A tyrosine sits among a cluster of isoleucines on YqfC, a sporulation protein from Clostridium, with glutamates and lysines scattered around them. This patch of strands and loops is our target, and our binder is a miniprotein of 88 residues. Every structure and binding effect you will hear about comes from computation, not from measurement.

Here is the target, possibly one domain of the full protein: MVKKSSVKEKVTEKLSLPKDIVLNMPNIKILGDKEVLIENHGGIIEYTADVVKLKSSLGEILIKGEGFQIKDISEDDIYILGKIDSLGFIK

And here is the starting binder: MIRKEIEKNGKKFVVFLSDEDAERYYDEAIKIYEELVKENPDVELDENKPPQLLIVISDSGEEYSITAIIRDKNGETYQKAIKREVQQ

Predicted complex (target, then binder):
């Protein structure tokens, strides 16, 4: 879901840019099996030391692992450190 | 997430909620924060970074979790979390 409703968002829709898609889609960045940054998620469904489950426009994102700690968090972003065993989409 | 700023006893917190109903757990979340600080007496907290509280009610509504997060002056994070059943 687009967090901002403005003239900018309307113009982005007309240009068929990846920006319209990016505003509605999660961005997932992984460093090895130790760090994951998820931007533009739709909310946290579950967070424990070994399971992170998030809402997204693509379905639920499920991350399993060990020792998860939050490095940074905002309304729509989460940066997690820990050992990542798996990451997938549940639709 | 829903972002709220709350204050208790002159201390500011930044709170992230799964939904509005999670607000009912503010007092418990502050208690978890207090325990976290007590468990880390040697940590030099960054006074410019309010502690953060994450309160998540599960999709089924049967469980909730609370994570308290504090940061030291070097940017290192410390956290304490609990998970409990929602009382019916």
């Amino acid at each position: 879901m687009v967090k901002k409703s403005s003239v900018k968002e309307k113009v982005t829709e007309k240009l068929s840019l990846p920006k319209d898609i990016v505003l509605n889609m999660p961005n997932i960045k992984i460093l090895g099996d130790k760090e994951v940054l998820i931007e533009n998620h739709g909310g946290i469904i579950e967070y424990t030391a070994d399971v992170v489950k998030l809402k997204s426009s693509l379905g639920e994102i499920l991350i399993k692992g060990e020792g998860f700690q939050i490095k940074d968090i905002s309304e729509d972003d989460i940066y997690i450190l820990g050992k990542i065993d798996s990451l997938g989409f549940i639709k | 997430m829903i972002r709220k700023e709350i204050e208790k006893n002159g201390k500011k917190f930044v709170v992230f909620l799964s939904d509005e109903d999670a607000e009912r757990y503010y007092d418990e979340a502050i208690k978890i924060y207090e325990e976290l600080v007590k468990e880390n007496p040697d940590v030099e907290l960054d006074e410019n970074k309010p502690p953060q509280l994450l309160i998540v009610i599960s999709d089924s509504g049967e469980e909730y979790s609370i994570t308290a997060i504090i940061r030291d002056k070097n940017g290192e994070t410390y956290q304490k979390a609990i998970k409990r059943e929602v009382q019916q």

The binder presents a sheet to the target, with hydrophobic side chains facing Ile44, Tyr47, Ile70 and Ile73. We compare each mutant with the current lead, which at first is the starting design.

We begin with F16L. The binder's Phe16, on its second strand, lies against the target's Ile73, Ser74 and Glu75. When introduced into this binder, F16L has essentially no effect on predicted binding, so the lead stays. Leucine keeps Ile73 and Ser74 but lets go of Glu75. Elsewhere, the binder's Gln52 gains a hydrogen bond to the Ile73 backbone, and its Leu54 loses Tyr47. Apparently a smaller hydrophobic group can do this job.

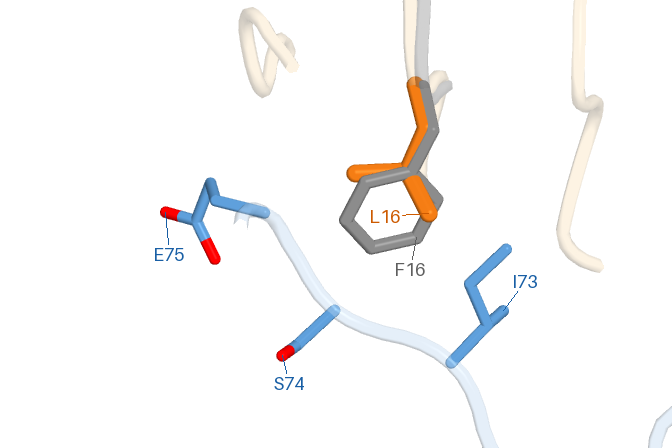
F16L beside the target's Ile73, Ser74 and Glu75, with the old side chain in gray, the new one in orange and target residues in blue. Here and below, any dashes link polar atoms that lie close in one sampled model; the text counts only contacts that most of the models share.

Now take M1L with F16N. The binder's Met1 touches the target's Gly43, Ile44 and Glu75, and makes a backbone hydrogen bond with that glutamate. Phe16 lies alongside. Once this variant is adopted, the binder is predicted to bind more loosely, and we set it aside. Leu1 keeps the bond and trades Gly43 for His41 and Ile73, while Asn16 reaches only Ile73. The binder's Arg3 gains a backbone partner in Ile73, but its Thr77 loses hold of Ile70 and Lys71. A polar amide may cover this patch poorly, though either substitution could be responsible.

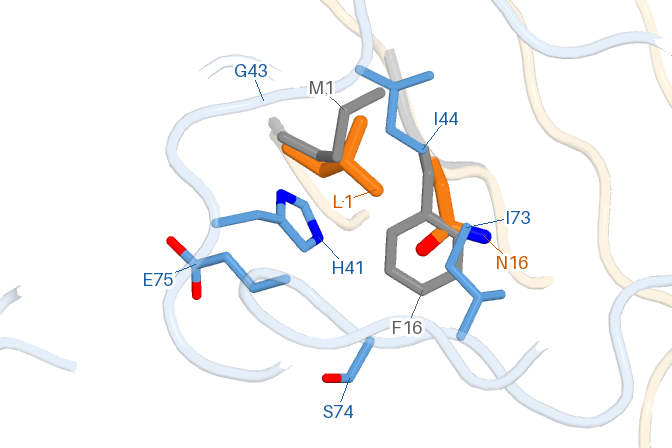
M1L and F16N with the target's His41, Gly43, Ile44, Ile73, Ser74 and Glu75.

Next come Q52L and L54F, both on the binder's third strand. Gln52 only grazes the target's Ile73, whereas Leu54 nestles among Ile44, Tyr47 and Ile73. Honestly, this mutant looks like a big step backward in the prediction. No reliable bound arrangement emerges, so we have no new contacts to read. A rigid ring may not fit where leucine does, but Leu52 could share the blame.

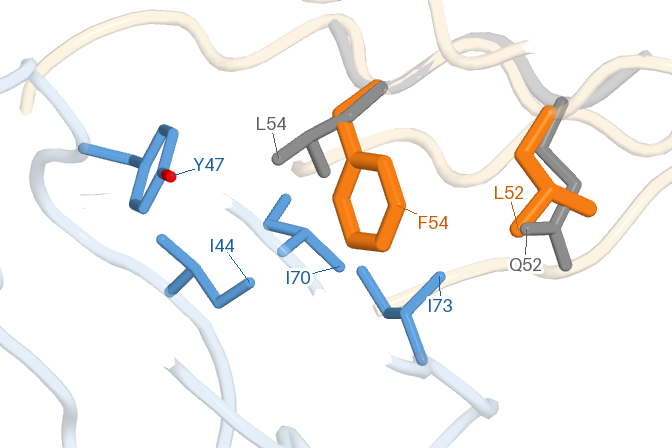
Q52L and L54F laid onto the lead's pose, near the target's Ile44, Tyr47, Ile70 and Ile73.

What about V56K with T77D? The binder's Val56 touches the target's Ile44 and Ile45. Its Thr77, on the fifth strand, hydrogen bonds to the Ile70 backbone and leans on Lys71. With this pair, predicted affinity falls far below the current lead's, and the binder's placement becomes uncertain. Both substitutions put a charge beside isoleucines, where shedding water is probably costly.

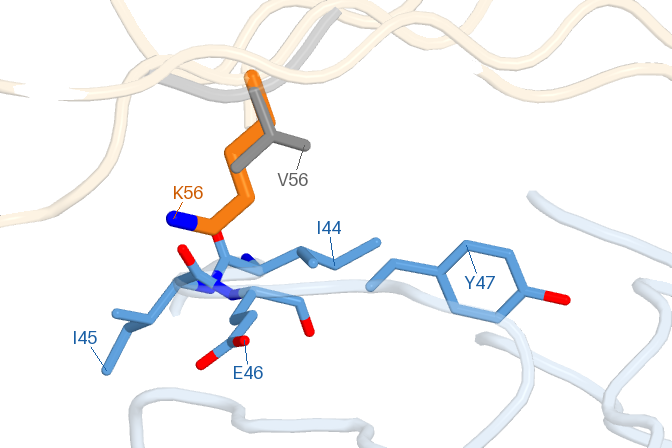
V56K laid onto the lead's pose, near the target's Ile44, Ile45, Glu46 and Tyr47.

E62K reverses the charge of a binder loop residue that has no lasting contact with the target. When introduced, it leaves predicted binding about where it was, and we keep the lead. The lysine finds no regular partner either, presumably because it is too far away.

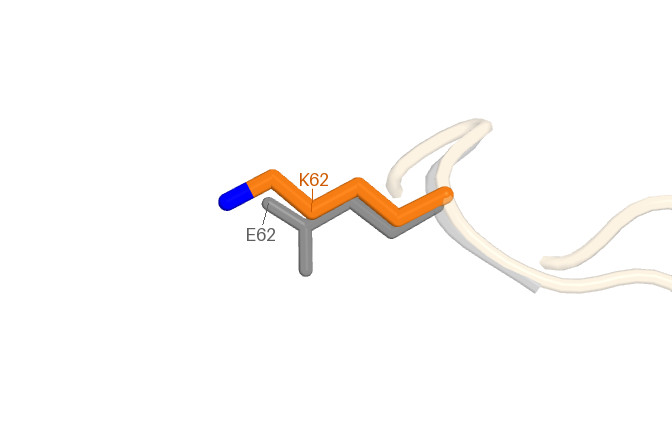
E62K, with no target residue close enough to be drawn.

Now consider D59E with T77P. The binder's Asp59 sits in a loop near the like charge of the target's Glu60, and Thr77 has its hydrogen bond to Ile70. Once this variant is adopted, the binder is expected to bind more tightly, and it becomes the current lead. The longer Glu59 reaches Ile45, though it remains near Glu60. Proline gives up the hydrogen bond but rests its ring against Ile70. Nonpolar contact at either position may explain the gain, and we cannot divide the credit.

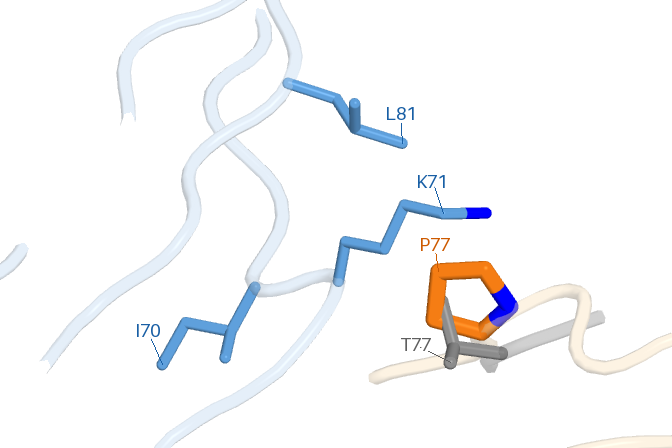
T77P with the target's Ile70, Lys71 and Leu81.

L54Y changes just the binder's leucine amid the target's Ile44, Tyr47 and Ile73. Frankly, the modelled mutant looks like a major setback, with no convincing complex. Here the cause is a single substitution. The space probably cannot take a large ring with a hydroxyl on its tip, which fits our suspicion about phenylalanine.

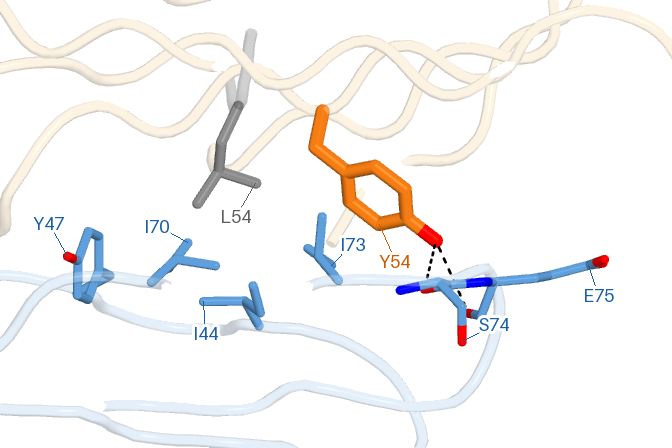
L54Y with the target's Ile44, Tyr47, Ile70 and Ile73 among its neighbours.

We turn to R3N with E59W. Arg3, on the binder's first strand, lies along the target's Glu75, and Glu59 touches Ile45. For this variant, computed affinity drops steeply relative to the current lead, and the binder finds no dependable position. Asparagine lacks arginine's reach and charge, and tryptophan may be too bulky for the loop. Removing the like charge near Glu60 evidently does not rescue the pair.

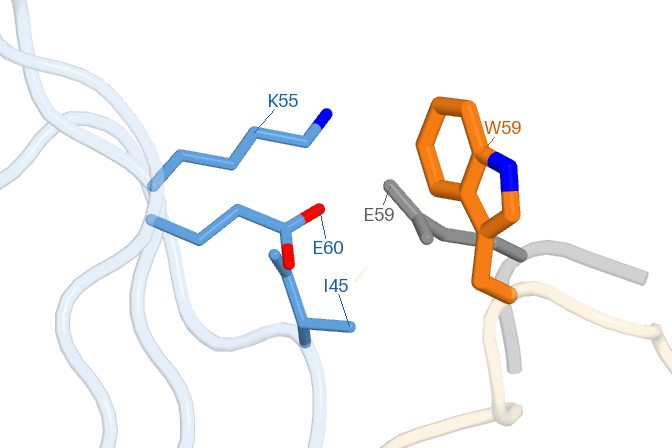
E59W with the target's Ile45, Lys55 and Glu60.

Q52D replaces the binder's glutamine at the fringe of the target's Ile73. When introduced into this binder, it improves predicted binding, and we carry it forward. Aspartate settles more closely against Ile73. The gain belongs to this substitution alone, but the contacts do not really explain why an acid should suit that spot.

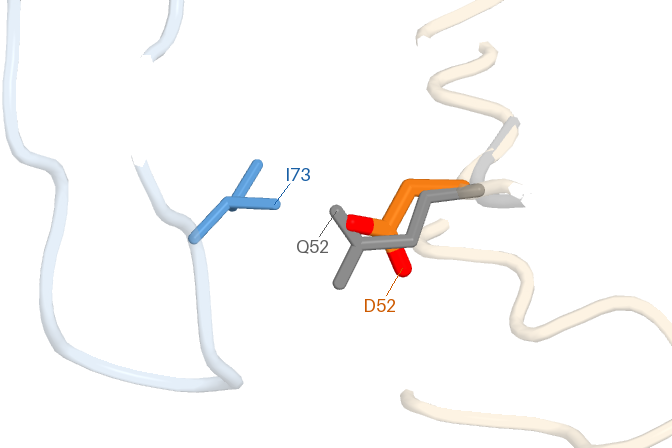
Q52D with the target's Ile73.

Next we pair F16I with K83T. Phe16 still covers the target's Ile73 through Glu75. The binder's Lys83, which began in a salt bridge with the target's Glu46, only brushes Glu46 and Thr48 in this lead. With both adopted, the binder is predicted to bind far more loosely, and its docking is unresolved. Since leucine was tolerated at position 16, the trouble may be isoleucine's branching near the backbone, the loss of lysine's charge, or both.

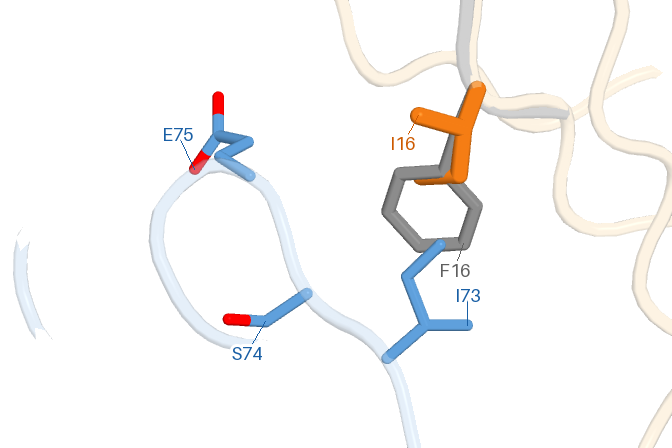
F16I laid onto the lead's pose, near the target's Ile73, Ser74 and Glu75.

F16M with L54M puts methionine in place of both binder residues that flank the target's Ile73, including the leucine that touches Ile44 and Tyr47. Honestly, the prediction makes this mutant look like a long step backward. Met16 loses Glu75, and Met54 leaves Ile44 for Ile70. Leu16 lost the same contact at no apparent cost, so I suspect position 54, although the pair cannot prove it.

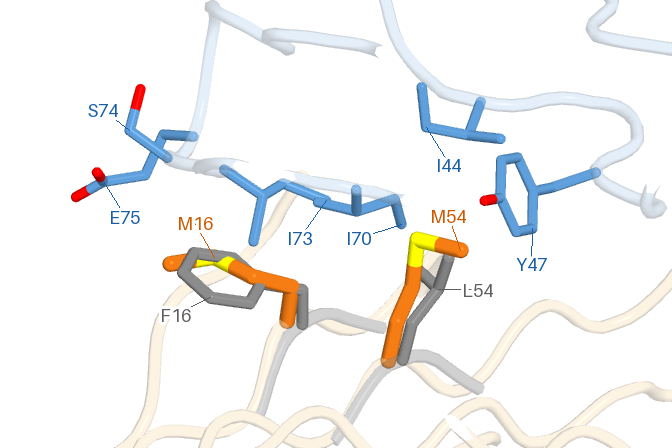
F16M and L54M with the target's Ile44, Tyr47, Ile70, Ile73, Ser74 and Glu75.

Now R3W and L54E replace the binder's arginine beside the target's Glu75 and, again, that central leucine. Predicted affinity ends up far below the current lead's, with no trustworthy binding geometry. Burying a carboxylate among isoleucines is likely to be expensive, and tryptophan also removes a positive charge next to an acid.

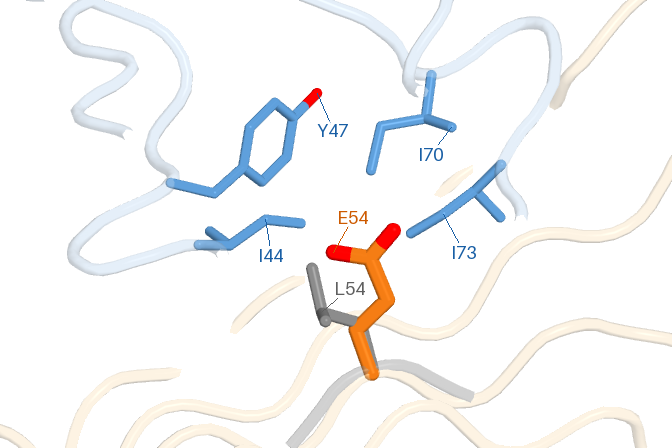
L54E laid onto the lead's pose, near the target's Ile44, Tyr47, Ile70 and Ile73.

Consider D46N with V56L. The binder's Asp46 is in a loop with no persistent target contact, and its Val56 now only skims the target's Ile44 and Ile45. Introduced together, these substitutions improve modelled binding, giving us a new lead. Asn46 stays clear of the target. Leu56 presses against Ile44 and the target's Glu46, while Leu54 slips off Ile73. Leucine's extra reach is the likelier explanation, though neither substitution is tested alone.

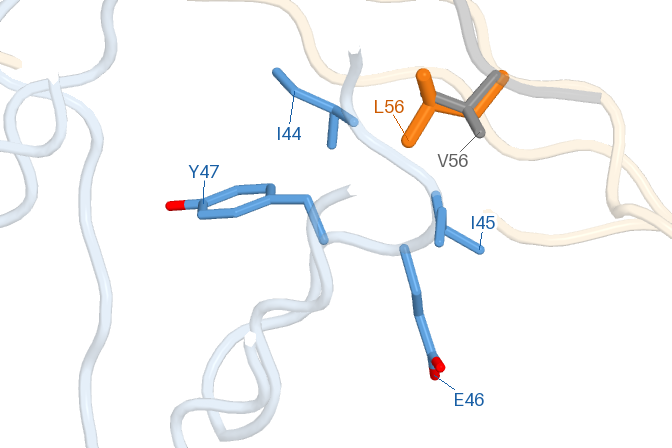
V56L with the target's Ile44, Ile45, Glu46 and Tyr47.

Then we have D52S with P77R. The binder's Asp52 touches the target's Ile73. In this lead, Pro77 contacts Gln69, Ile70, Lys71 and Leu81, and its backbone hydrogen bonds to Gln69. Once this variant is adopted, the binder is expected to hold the target much more loosely. Ser52 disengages, and Arg77 retains only Lys71, bonding to its backbone. The binder's Arg71 gains a salt bridge with Asp72, but Met1 loses its backbone bond and Gln79 its packing against Tyr47. The new polar links seem poor compensation for the lost fit.

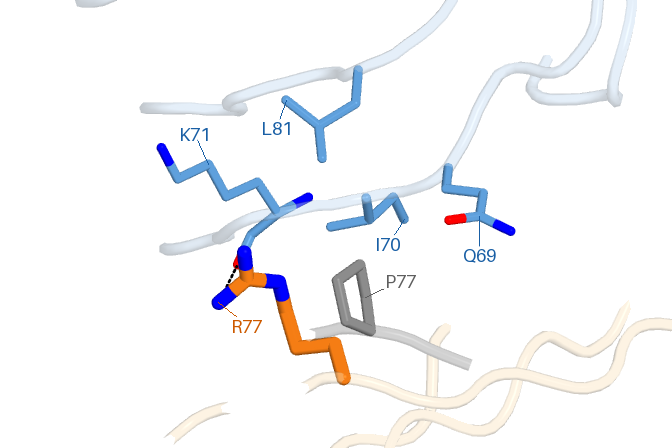
P77R with the target's Gln69, Ile70, Lys71 and Leu81.

P77L with K83H changes that same proline, along with the binder's lysine, which in this lead forms a salt bridge with the target's Glu46. Candidly, the computed mutant looks like a large step down. Leu77 keeps Gln69 and Lys71 but misses Ile70 and Leu81. His83 loses the salt bridge and merely grazes Tyr47 and Thr48. The binder's Phe16 also comes away from Glu75, and its Gln79 stops resting on Tyr47. Proline's compact shape and lysine's charge may both matter.

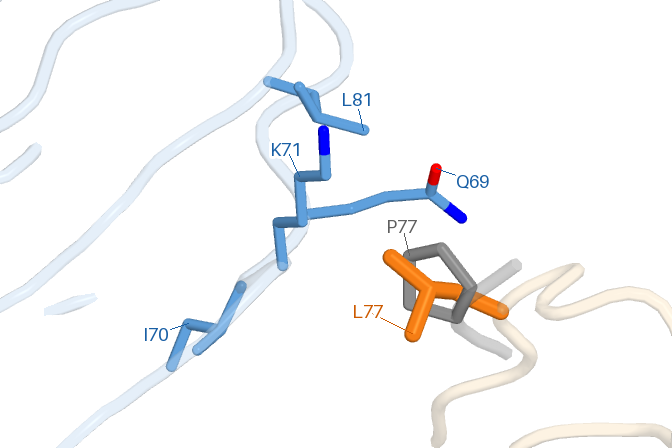
P77L with the target's Gln69, Ile70, Lys71 and Leu81.

Now take L54Y with L56I. These binder leucines share the target's Ile44, with Leu54 also touching Tyr47 and Leu56 touching Glu46. For this variant, predicted affinity is sharply lower than the current lead's, and no well-defined complex appears. Tyrosine did the same on its own earlier, so we learn little about isoleucine, except that it does not make up for the ring.

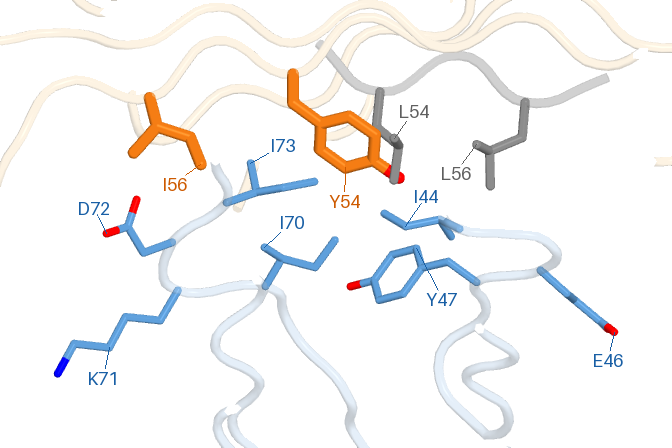
L54Y and L56I with target residues including Ile44, Glu46, Tyr47, Ile70 and Ile73.

The best design, then, carries D46N, Q52D, V56L, D59E and T77P. It is predicted to bind far better than the start, and its modelled interface is confident.

Here is its sequence: MIRKEIEKNGKKFVVFLSDEDAERYYDEAIKIYEELVKENPDVELNENKPPDLLILISESGEEYSITAIIRDKNGEPYQKAIKREVQQ

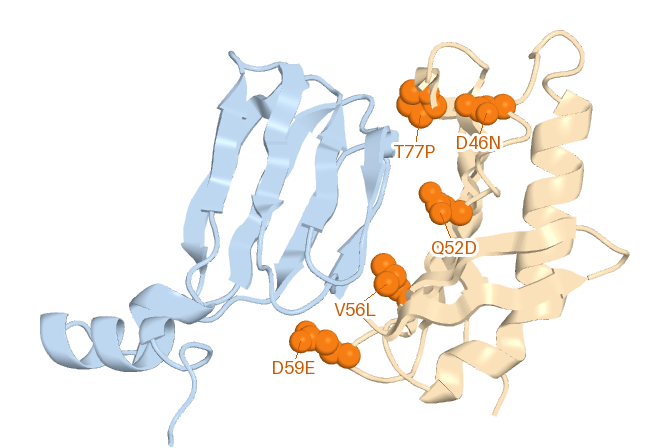
The whole final complex, with the target in pale blue, the binder in pale orange and the side chains that differ from the start as orange spheres.

So what does this target want? The predictions favor well-fitted nonpolar side chains over its Ile44, Tyr47, Ile70 and Ile73. On the binder, that means leucine at 54, probably leucine at 56, and phenylalanine or leucine at 16. They favor proline at 77, beside Ile70 and Leu81, aspartate at 52 and, less certainly, glutamate at 59.

Around this core, the favored design keeps the binder's Met1 and Arg3 at the target's Glu75, and its Lys83 paired with Glu46. The binder's Arg71 and Gln79 hydrogen bond to the target's backbone, and Gln79 also bonds to Tyr47, though neither position is varied here.

The clearest thing to avoid is tyrosine at 54, and every other replacement there also belongs to a much poorer predicted binder. On the weaker evidence of paired substitutions, the predictions also discourage charges at 54, 56 or 77, a small polar residue at 16, and giving up Pro77, Arg3 or Lys83.